# Nanobody design against transcription elongation factor GreA

Target, GreA from the Patescibacteria group: MQVPIRKGGKYTNTPKDPYITQERYNALEAEIVSIKKRRPAVIEETQAHAAMGDFSENVEYQLAKRKLRGMNGAIERIEKELKNAIIIPKDAKTDQVRIGHTVDILFNGKEKTFTILGANEADPAKRIISHLSPIGESLLGKKVGETFDAQINDKIIPCEIVHINSYIKK

Starting nanobody, numbered sequentially like the target: QVQLVESGGGLVQAGGSLRLSCAASRSGIRIPAMGWYRQAPGKQRELVADIFINGNTDYADSVKGRFTIARDNAKNTAYLQMNSLKPEDTAVYYCNALVRRGDSELLWGQGTQVTVSS

Computed backbone of the complex, before any changes:
């Protein structure tokens, strides 16, 4: 039995997490403005190539159409993300772990540092984790000195909150 | 599937009280955090209160001392007692819950209108 082929779509891969930084919000606003400024010229390009009457063999027409579809899809995705956004505070109080904090923990006796952001901005290489990840979830609401057990590969690892800071100075 | 069932809300005069409830459609599941956000017309959705499974709470400064969040872990239900209501508390109040199933999933309720008249 063949597995049904799932249609690729920008929206099926977008995290449903509304939390984003002000920096991402501003970047998305700048991106959508840029797309909207360029879109009229791409429409004219597409129409010009369509008027030449040889659609099936016209590479420039096919590229222009694909570009326009990509622009329309990006606008729709960005508008939805901006509409649903919950901005992560830069200066949230550090009396307990919140989304938007950088947290130092003792992990099995070794210091580790994680920054907790929304799923859209997680980056494991920079130790930026989602508040939805198991370790991120376990950190939320905890206070300095509070201990907890992290479960990693069927092992229980003792952890302790050492320090809480804002994720970045702006 | 887990859904959040919200109740409470309505119209109240300034200085009055309301109590919101939010129940997960299933009992017996792990819900590390539950809480409320609110959204007034023309404003972004903002935190009102969170309560974690370990009993820790978090409140927005604007409601601290007036609102109290509590949870019944056996029923997977949270309650928001809102006292000394002000016209600026007028908003749609959305329950949310962080549900643990491997990675955690964030769920939102449909929203409950709270209107505080002067």
């Amino acid at each position: 039995m063949q597995v049904p082929i799932r249609k690729g779509g920008k929206y099926t891969n977008t995290p449903k997490d509304p939390y984003i930084t002000q920096e991402r919000y501003n970047a998305l606003e700048a991106e959508i403005v840029s797309i909207k400024k360029r879109r009229p010229a791409v429409i004219e390009e597409t129409q010009a190539h369509a008027a030449m009457g040889d659609f099936s063999e016209n590479v420039e027409y096919q590229l222009a159409k694909r570009k326009l579809r990509g622009m329309n899809g990006a606008i729709e995705r960005i508008e939805k993300e901006l509409k649903n956004a919950i901005i992560i505070p830069k200066d949230a109080k550090t009396d307990q772990v919140r989304i938007g904090h950088t947290v130092d923990i003792l992990f099995n006796g070794k210091e580790k540092t994680f920054t907790i952001l929304g799923a859209n901005e997680a980056d494991p290489a920079k130790r930026i984790i989602s508040h939805l990840s198991p370790i991120g979830e376990s950190l939320l609401g905890k206070k300095v000195g509070e201990t907890f057990d992290a479960q990693i590969n069927d092992k229980i690892i003792p952890c302790e909150i050492v320090h809480i800071n804002s994720y970045i100075k702006k | 599937q887990v859904q959040l069932v919200e109740s409470g809300g309505g119209l109240v005069q300034a200085g009055g009280s309301l109590r919101l409830s939010c129940a997960a459609s299933r009992s017996g599941i792990r819900i590390p955090a539950m809480g409320w956000y609110r959204q007034a017309p023309g404003k972004q959705r903002e935190l009102v209160a969170d309560i974690f499974i370990n009993g820790n709470t978090d409140y927005a400064d604007s409601v601290k001392g007036r609102f109290t969040i509590a949870r019944d872990n056996a029923k997977n239900t949270a309650y928001l007692q809102m006292n000394s209501l002000k016209p600026e508390d007028t908003a749609v109040y959305y329950c949310n819950a962080l549900v643990r199933r491997g990675d955690s999933e964030l769920l939102w309720g449909q929203g409950t209108q709270v209107t505080v008249s002067s």

Every structure and outcome here is a computed prediction, not a laboratory measurement.

## Step 1: D58A+L98N+S104A

This variant's affinity is estimated to be far lower than that of the parent sequence, initially the starting nanobody. In the parent, CDR2's D58 forms a salt bridge with target R98. In CDR3, L98 rests against target E137, while S104 touches target L132 and E137 and shares a backbone hydrogen bond with L132. The variant has no reliable placement, so the responsible change is unclear.

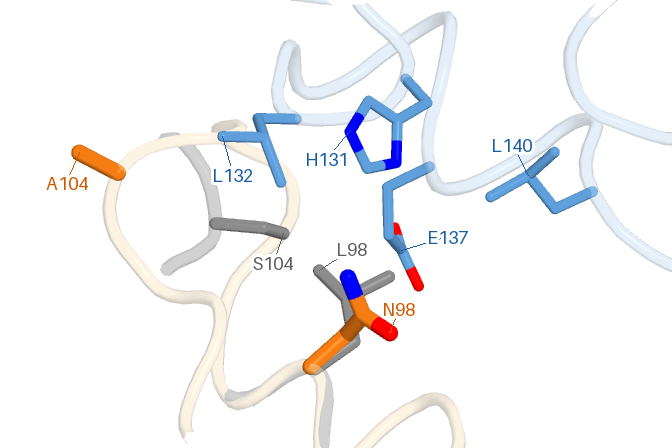
L98N and S104A overlaid on the parent pose near target L132 and E137, with old side chains gray, new ones orange and target residues blue. Each close-up shows one of several predicted models, with close polar atoms joined by dashes; only those that persist from model to model count as bonds in the text.

## Step 2: P32R+L98Q+S104T

Engagement with the target likely fades sharply. CDR1's P32, like L98, originally lies against target E137. Arginine could in principle pair with that glutamate, but it sacrifices proline's rigidity, while glutamine makes position 98 polar. No dependable pose emerges to test either idea.

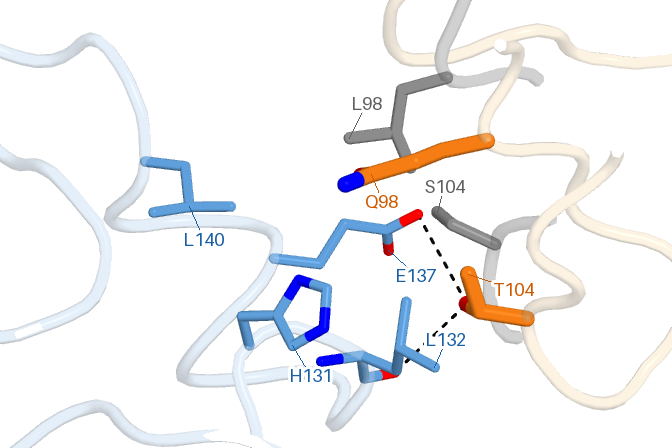
S104T and L98Q near target H131, L132, E137 and L140.

## Step 3: F52W+D58N+L106R

This nanobody is predicted to fall far short of the parent. F52 in CDR2 normally covers target L140 and G141, and L106 in CDR3 leans on target Y19. The variant cannot be placed with confidence, but a larger ring and a new charge may suit these nonpolar contacts poorly. D58N also removes the charge facing target R98.

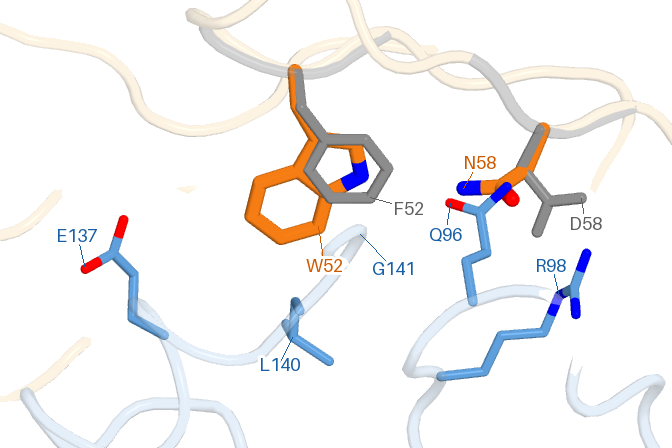
F52W and D58N overlaid on the parent pose near target R98, L140 and G141.

## Step 4: N56L+S104Y+L106Y

The prediction marks this variant as strongly affinity-lowering. CDR2's N56 hydrogen-bonds to target E146 and the backbone of G141, which a leucine side chain cannot do. The tyrosines add bulk beside target L132 and Y19, though crowding remains a guess because the binding geometry is uncertain.

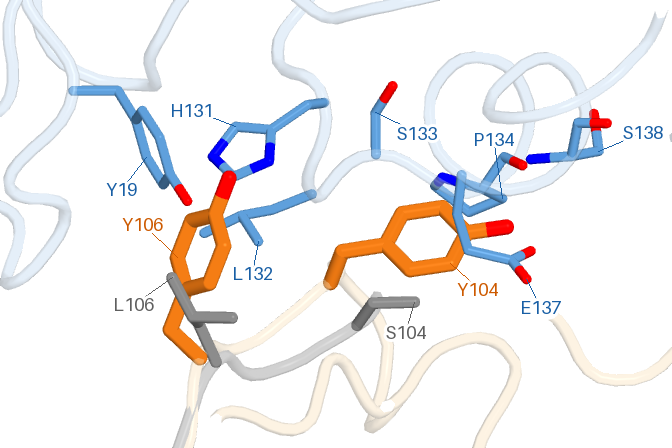
S104Y and L106Y overlaid on the parent pose near target Y19, L132 and E137.

## Step 5: N56S+R100Y+G102S

These changes are modelled as roughly affinity-neutral, and the parent is kept. The nanobody, however, adopts a different pose. CDR3's R100 had formed a salt bridge with target E137, whereas Y100 sits against target I35, R38 and M71. S56 hydrogen-bonds to target R69 instead of G141 and E146, and S102 loses the glycine's faint contact with target P134. The similar outcome therefore does not show that the original site tolerates these changes.

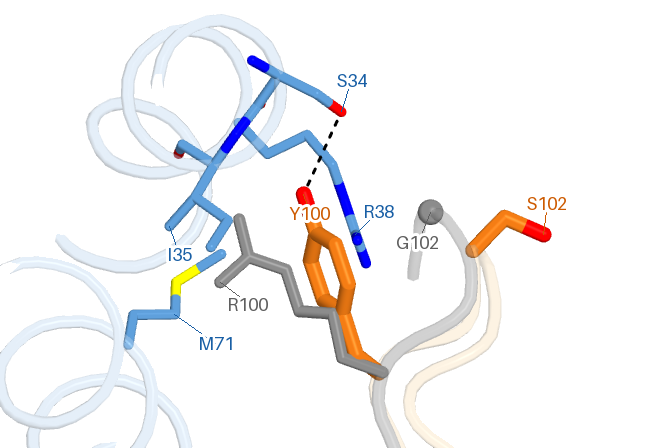
R100Y and G102S near target I35, R38 and M71, with the old nanobody laid onto the new pose.

## Step 6: D58T+D103I

Estimated affinity is far below the parent's. Threonine cannot keep the salt bridge to target R98, and isoleucine replaces a CDR3 aspartate that only grazes target L132 and P134. Both remove negative charge, but without a trustworthy pose the cause stays open.

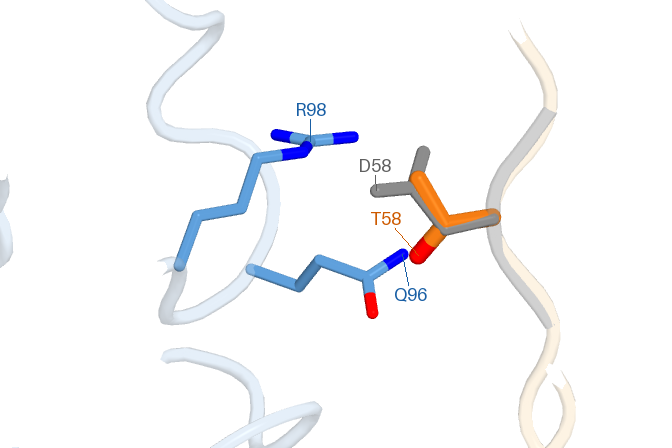
D58T overlaid on the parent pose near target Q96 and R98.

## Step 7: P32V+D58Y

Binding likely weakens greatly. Valine stays nonpolar beside target E137 but lacks the ring that may hold CDR1 in shape. Tyrosine puts a bulky neutral group where aspartate met target R98. The model settles on no clear arrangement.

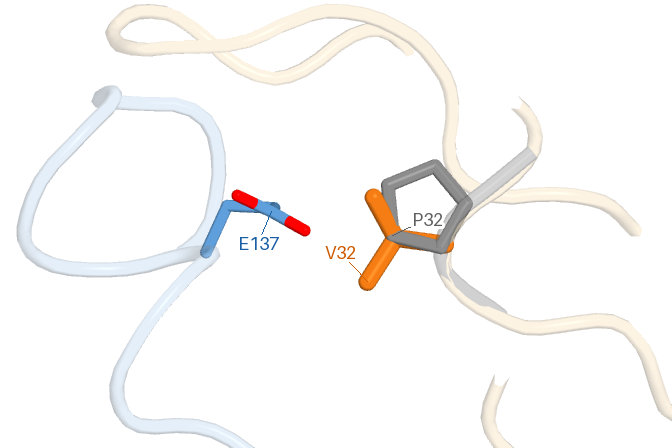
P32V overlaid on the parent pose beside target E137.

## Step 8: F52Y+L98F+D103G

This variant is expected to underperform the parent by a wide margin, and its position is unresolved. F52Y adds a hydroxyl to the ring on target L140 and G141, L98F enlarges the residue against target E137, and D103G may loosen CDR3. Even chemically modest changes can be costly together.

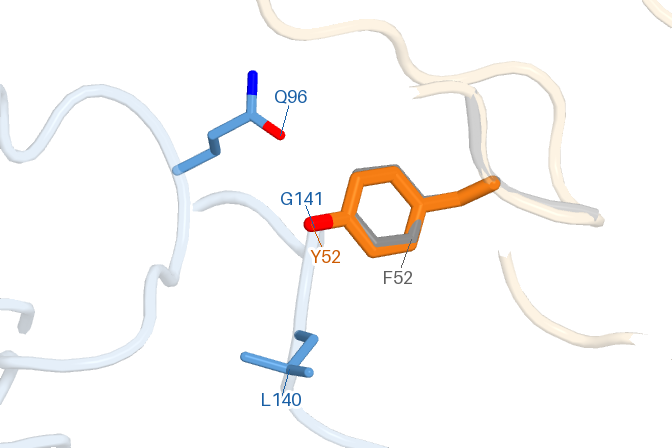
F52Y overlaid on the parent pose near target Q96, L140 and G141.

## Step 9: L98F+G102R+D103G

The combination is computed to lower affinity severely, again without a credible pose. Here F52 is intact, and arginine replaces the glycine near target P134. Since L98F+D103G recurs from step 8, that pair is suspect, although the accompanying changes could each be harmful too.

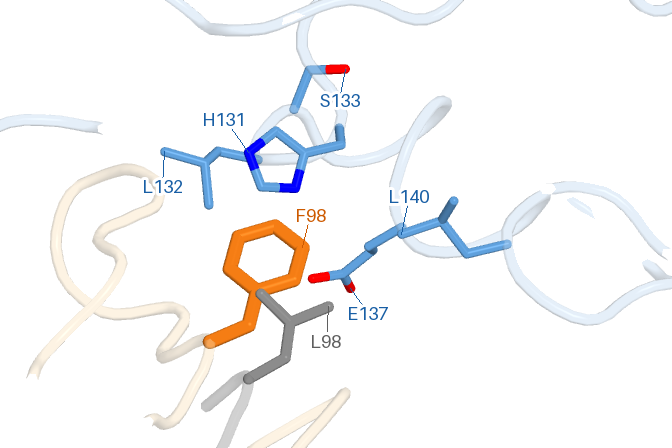
L98F among target H131, L132, S133, E137 and L140.

## Step 10: R30H+P32A+N96W

This set is predicted to reduce affinity, plainly though less drastically. CDR1's R30 forms a salt bridge with target E137, which a mostly neutral histidine would struggle to keep. Alanine trims the P32 contact with that glutamate, and tryptophan enlarges CDR3's N96, which just brushes target Y19. The new contacts cannot be read reliably.

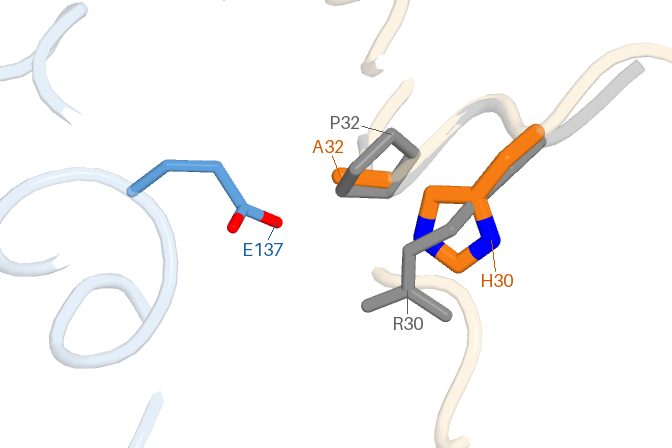
R30H and P32A overlaid on the parent pose beside target E137.

## Step 11: P32R+F52R

Affinity is estimated to drop far beneath the parent's, with no convincing placement. Long, charged side chains replace the rings against target E137 and against L140 and G141. Arginine is probably a poor partner for L140, and target K142 nearby could repel it.

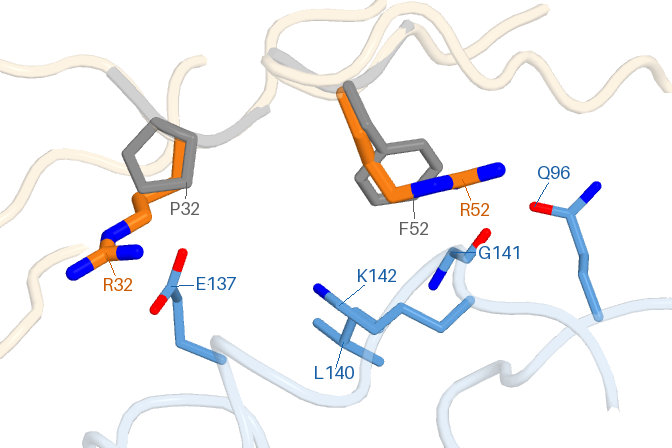
F52R and P32R overlaid on the parent pose near target E137, L140, G141 and K142.

## Step 12: N54K+N56Y+L98M

The hold on the target likely slackens drastically. Both CDR2 asparagines originally hydrogen-bond to target E146, and N56 also reaches the G141 backbone. Lysine might pair with E146, but the larger replacements may not fit where short amides did. Methionine also alters the contact with target E137, and no firm pose separates these effects.

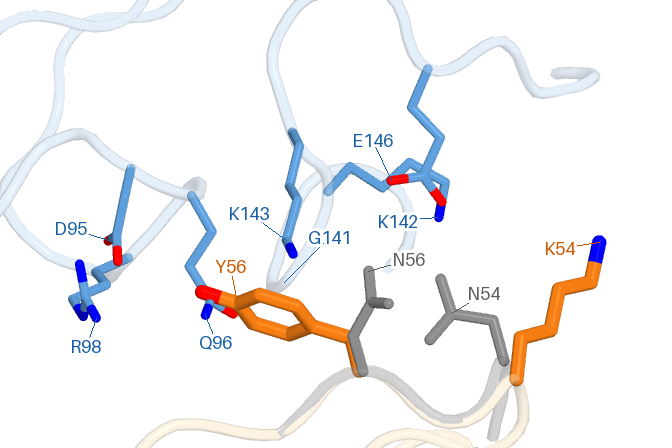
N56Y and N54K overlaid on the parent pose near target G141, K143 and E146.

## Step 13: D58G+L98I+L106F

This nanobody is predicted to bind much less well than the parent. Glycine removes the side chain facing target R98. The other changes stay hydrophobic but reshape the leucines against target E137 and Y19. Shape may matter as well as hydrophobicity, though the pose is too uncertain to say.

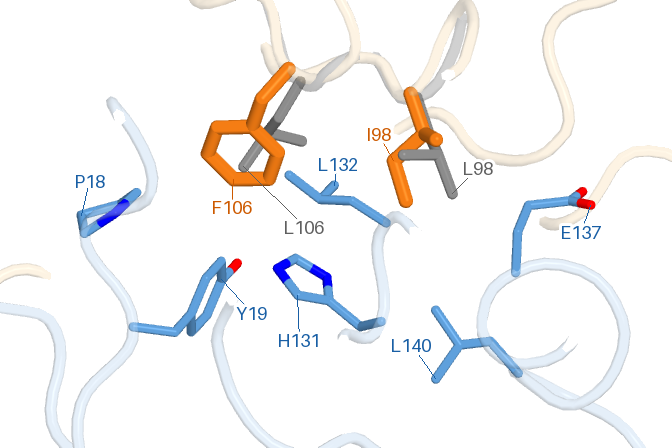
L106F and L98I overlaid on the parent pose near target Y19, L132 and E137.

## Step 14: A33Y+D58A+S104A

The prediction marks this variant as strongly affinity-enhancing, and it becomes the parent sequence. A58 only skims target Q96 and R98, but CDR2's D50 now makes the salt bridge to R98. A104 stays against target L132 without the former backbone hydrogen bond or E137 contact, while R100 gains a hydrogen bond to the L132 backbone. N54 loses its bond to target E146, and L98 its contact with E137.

Neighbouring residues thus appear to take over the roles of D58 and S104. Position 33 in CDR1 has no steady target contact before or after, so any effect of the tyrosine is presumably indirect. Both alanines also featured in step 1, so their outcome depends on context: L98N may have hurt there, A33Y may help here, or both.

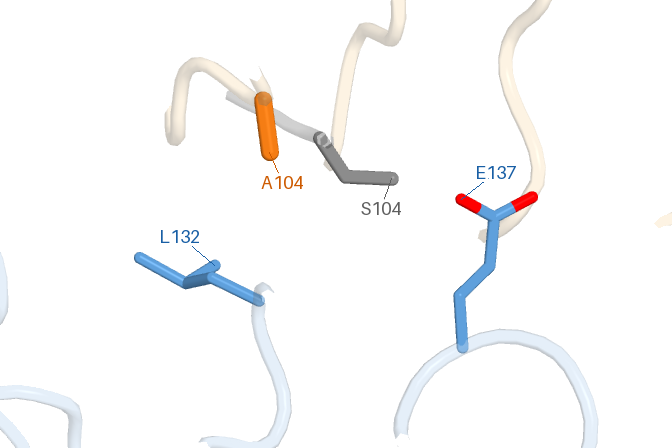
S104A beside target L132 and E137.

## Step 15: D103Q+E105F

These changes are modelled as affinity-enhancing relative to the new parent, and both are carried forward. Neither CDR3 position touches the target steadily before or after, and framework W108 loses its contact with target P18. The contacts do not explain the gain. Removing negative charge or altering the loop's shape might contribute.

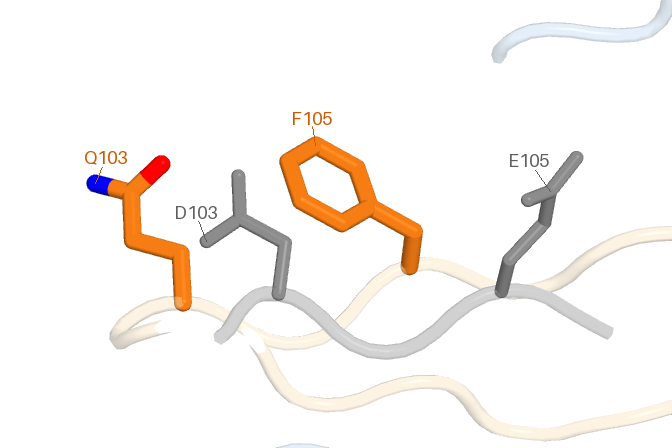
E105F and D103Q, with no target residue close enough to be drawn.

## The resulting design

The best design carries A33Y+D58A+D103Q+S104A+E105F. It is predicted to bind far better than the start, with a moderately confident interface.

Final sequence: QVQLVESGGGLVQAGGSLRLSCAASRSGIRIPYMGWYRQAPGKQRELVADIFINGNTAYADSVKGRFTIARDNAKNTAYLQMNSLKPEDTAVYYCNALVRRGQAFLLWGQGTQVTVSS

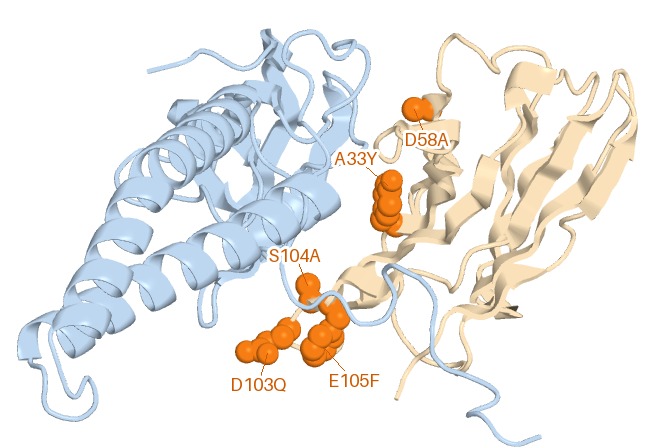
The final complex, with the target pale blue, the nanobody pale orange and the changed side chains as orange spheres.

## What the predictions favor against GreA

The predictions favor complementary charges: arginines at nanobody positions 30 and 100 for target E137, D50 for target R98, and framework D61 for target K93, although the nanobody's K64 remains close to that like charge. R100 also hydrogen-bonds to the backbone of target L132 and S133. Short, polar N56 serves target G141 and E146, and the T57 backbone bonds to target Q96.

The favored nonpolar contacts are P32 on target E137, F52 on target L140 and G141, L98 and a small A104 on target L132, and L106 on target Y19. The framework contributes substantially: Y37 meets target Y19 and I86, R45 and W108 meet target Y11 and I86, and Q39 and Y94 also meet Y11.

The predictions discourage replacing P32, F52, L98 or L106, even conservatively, or putting bulky residues at position 56. These changes were only tried in combinations, so none is individually proven harmful. The modelled gains come from sets that keep those residues, place alanines at 58 and 104, and alter positions 33, 103 and 105, outside steady contact with the target.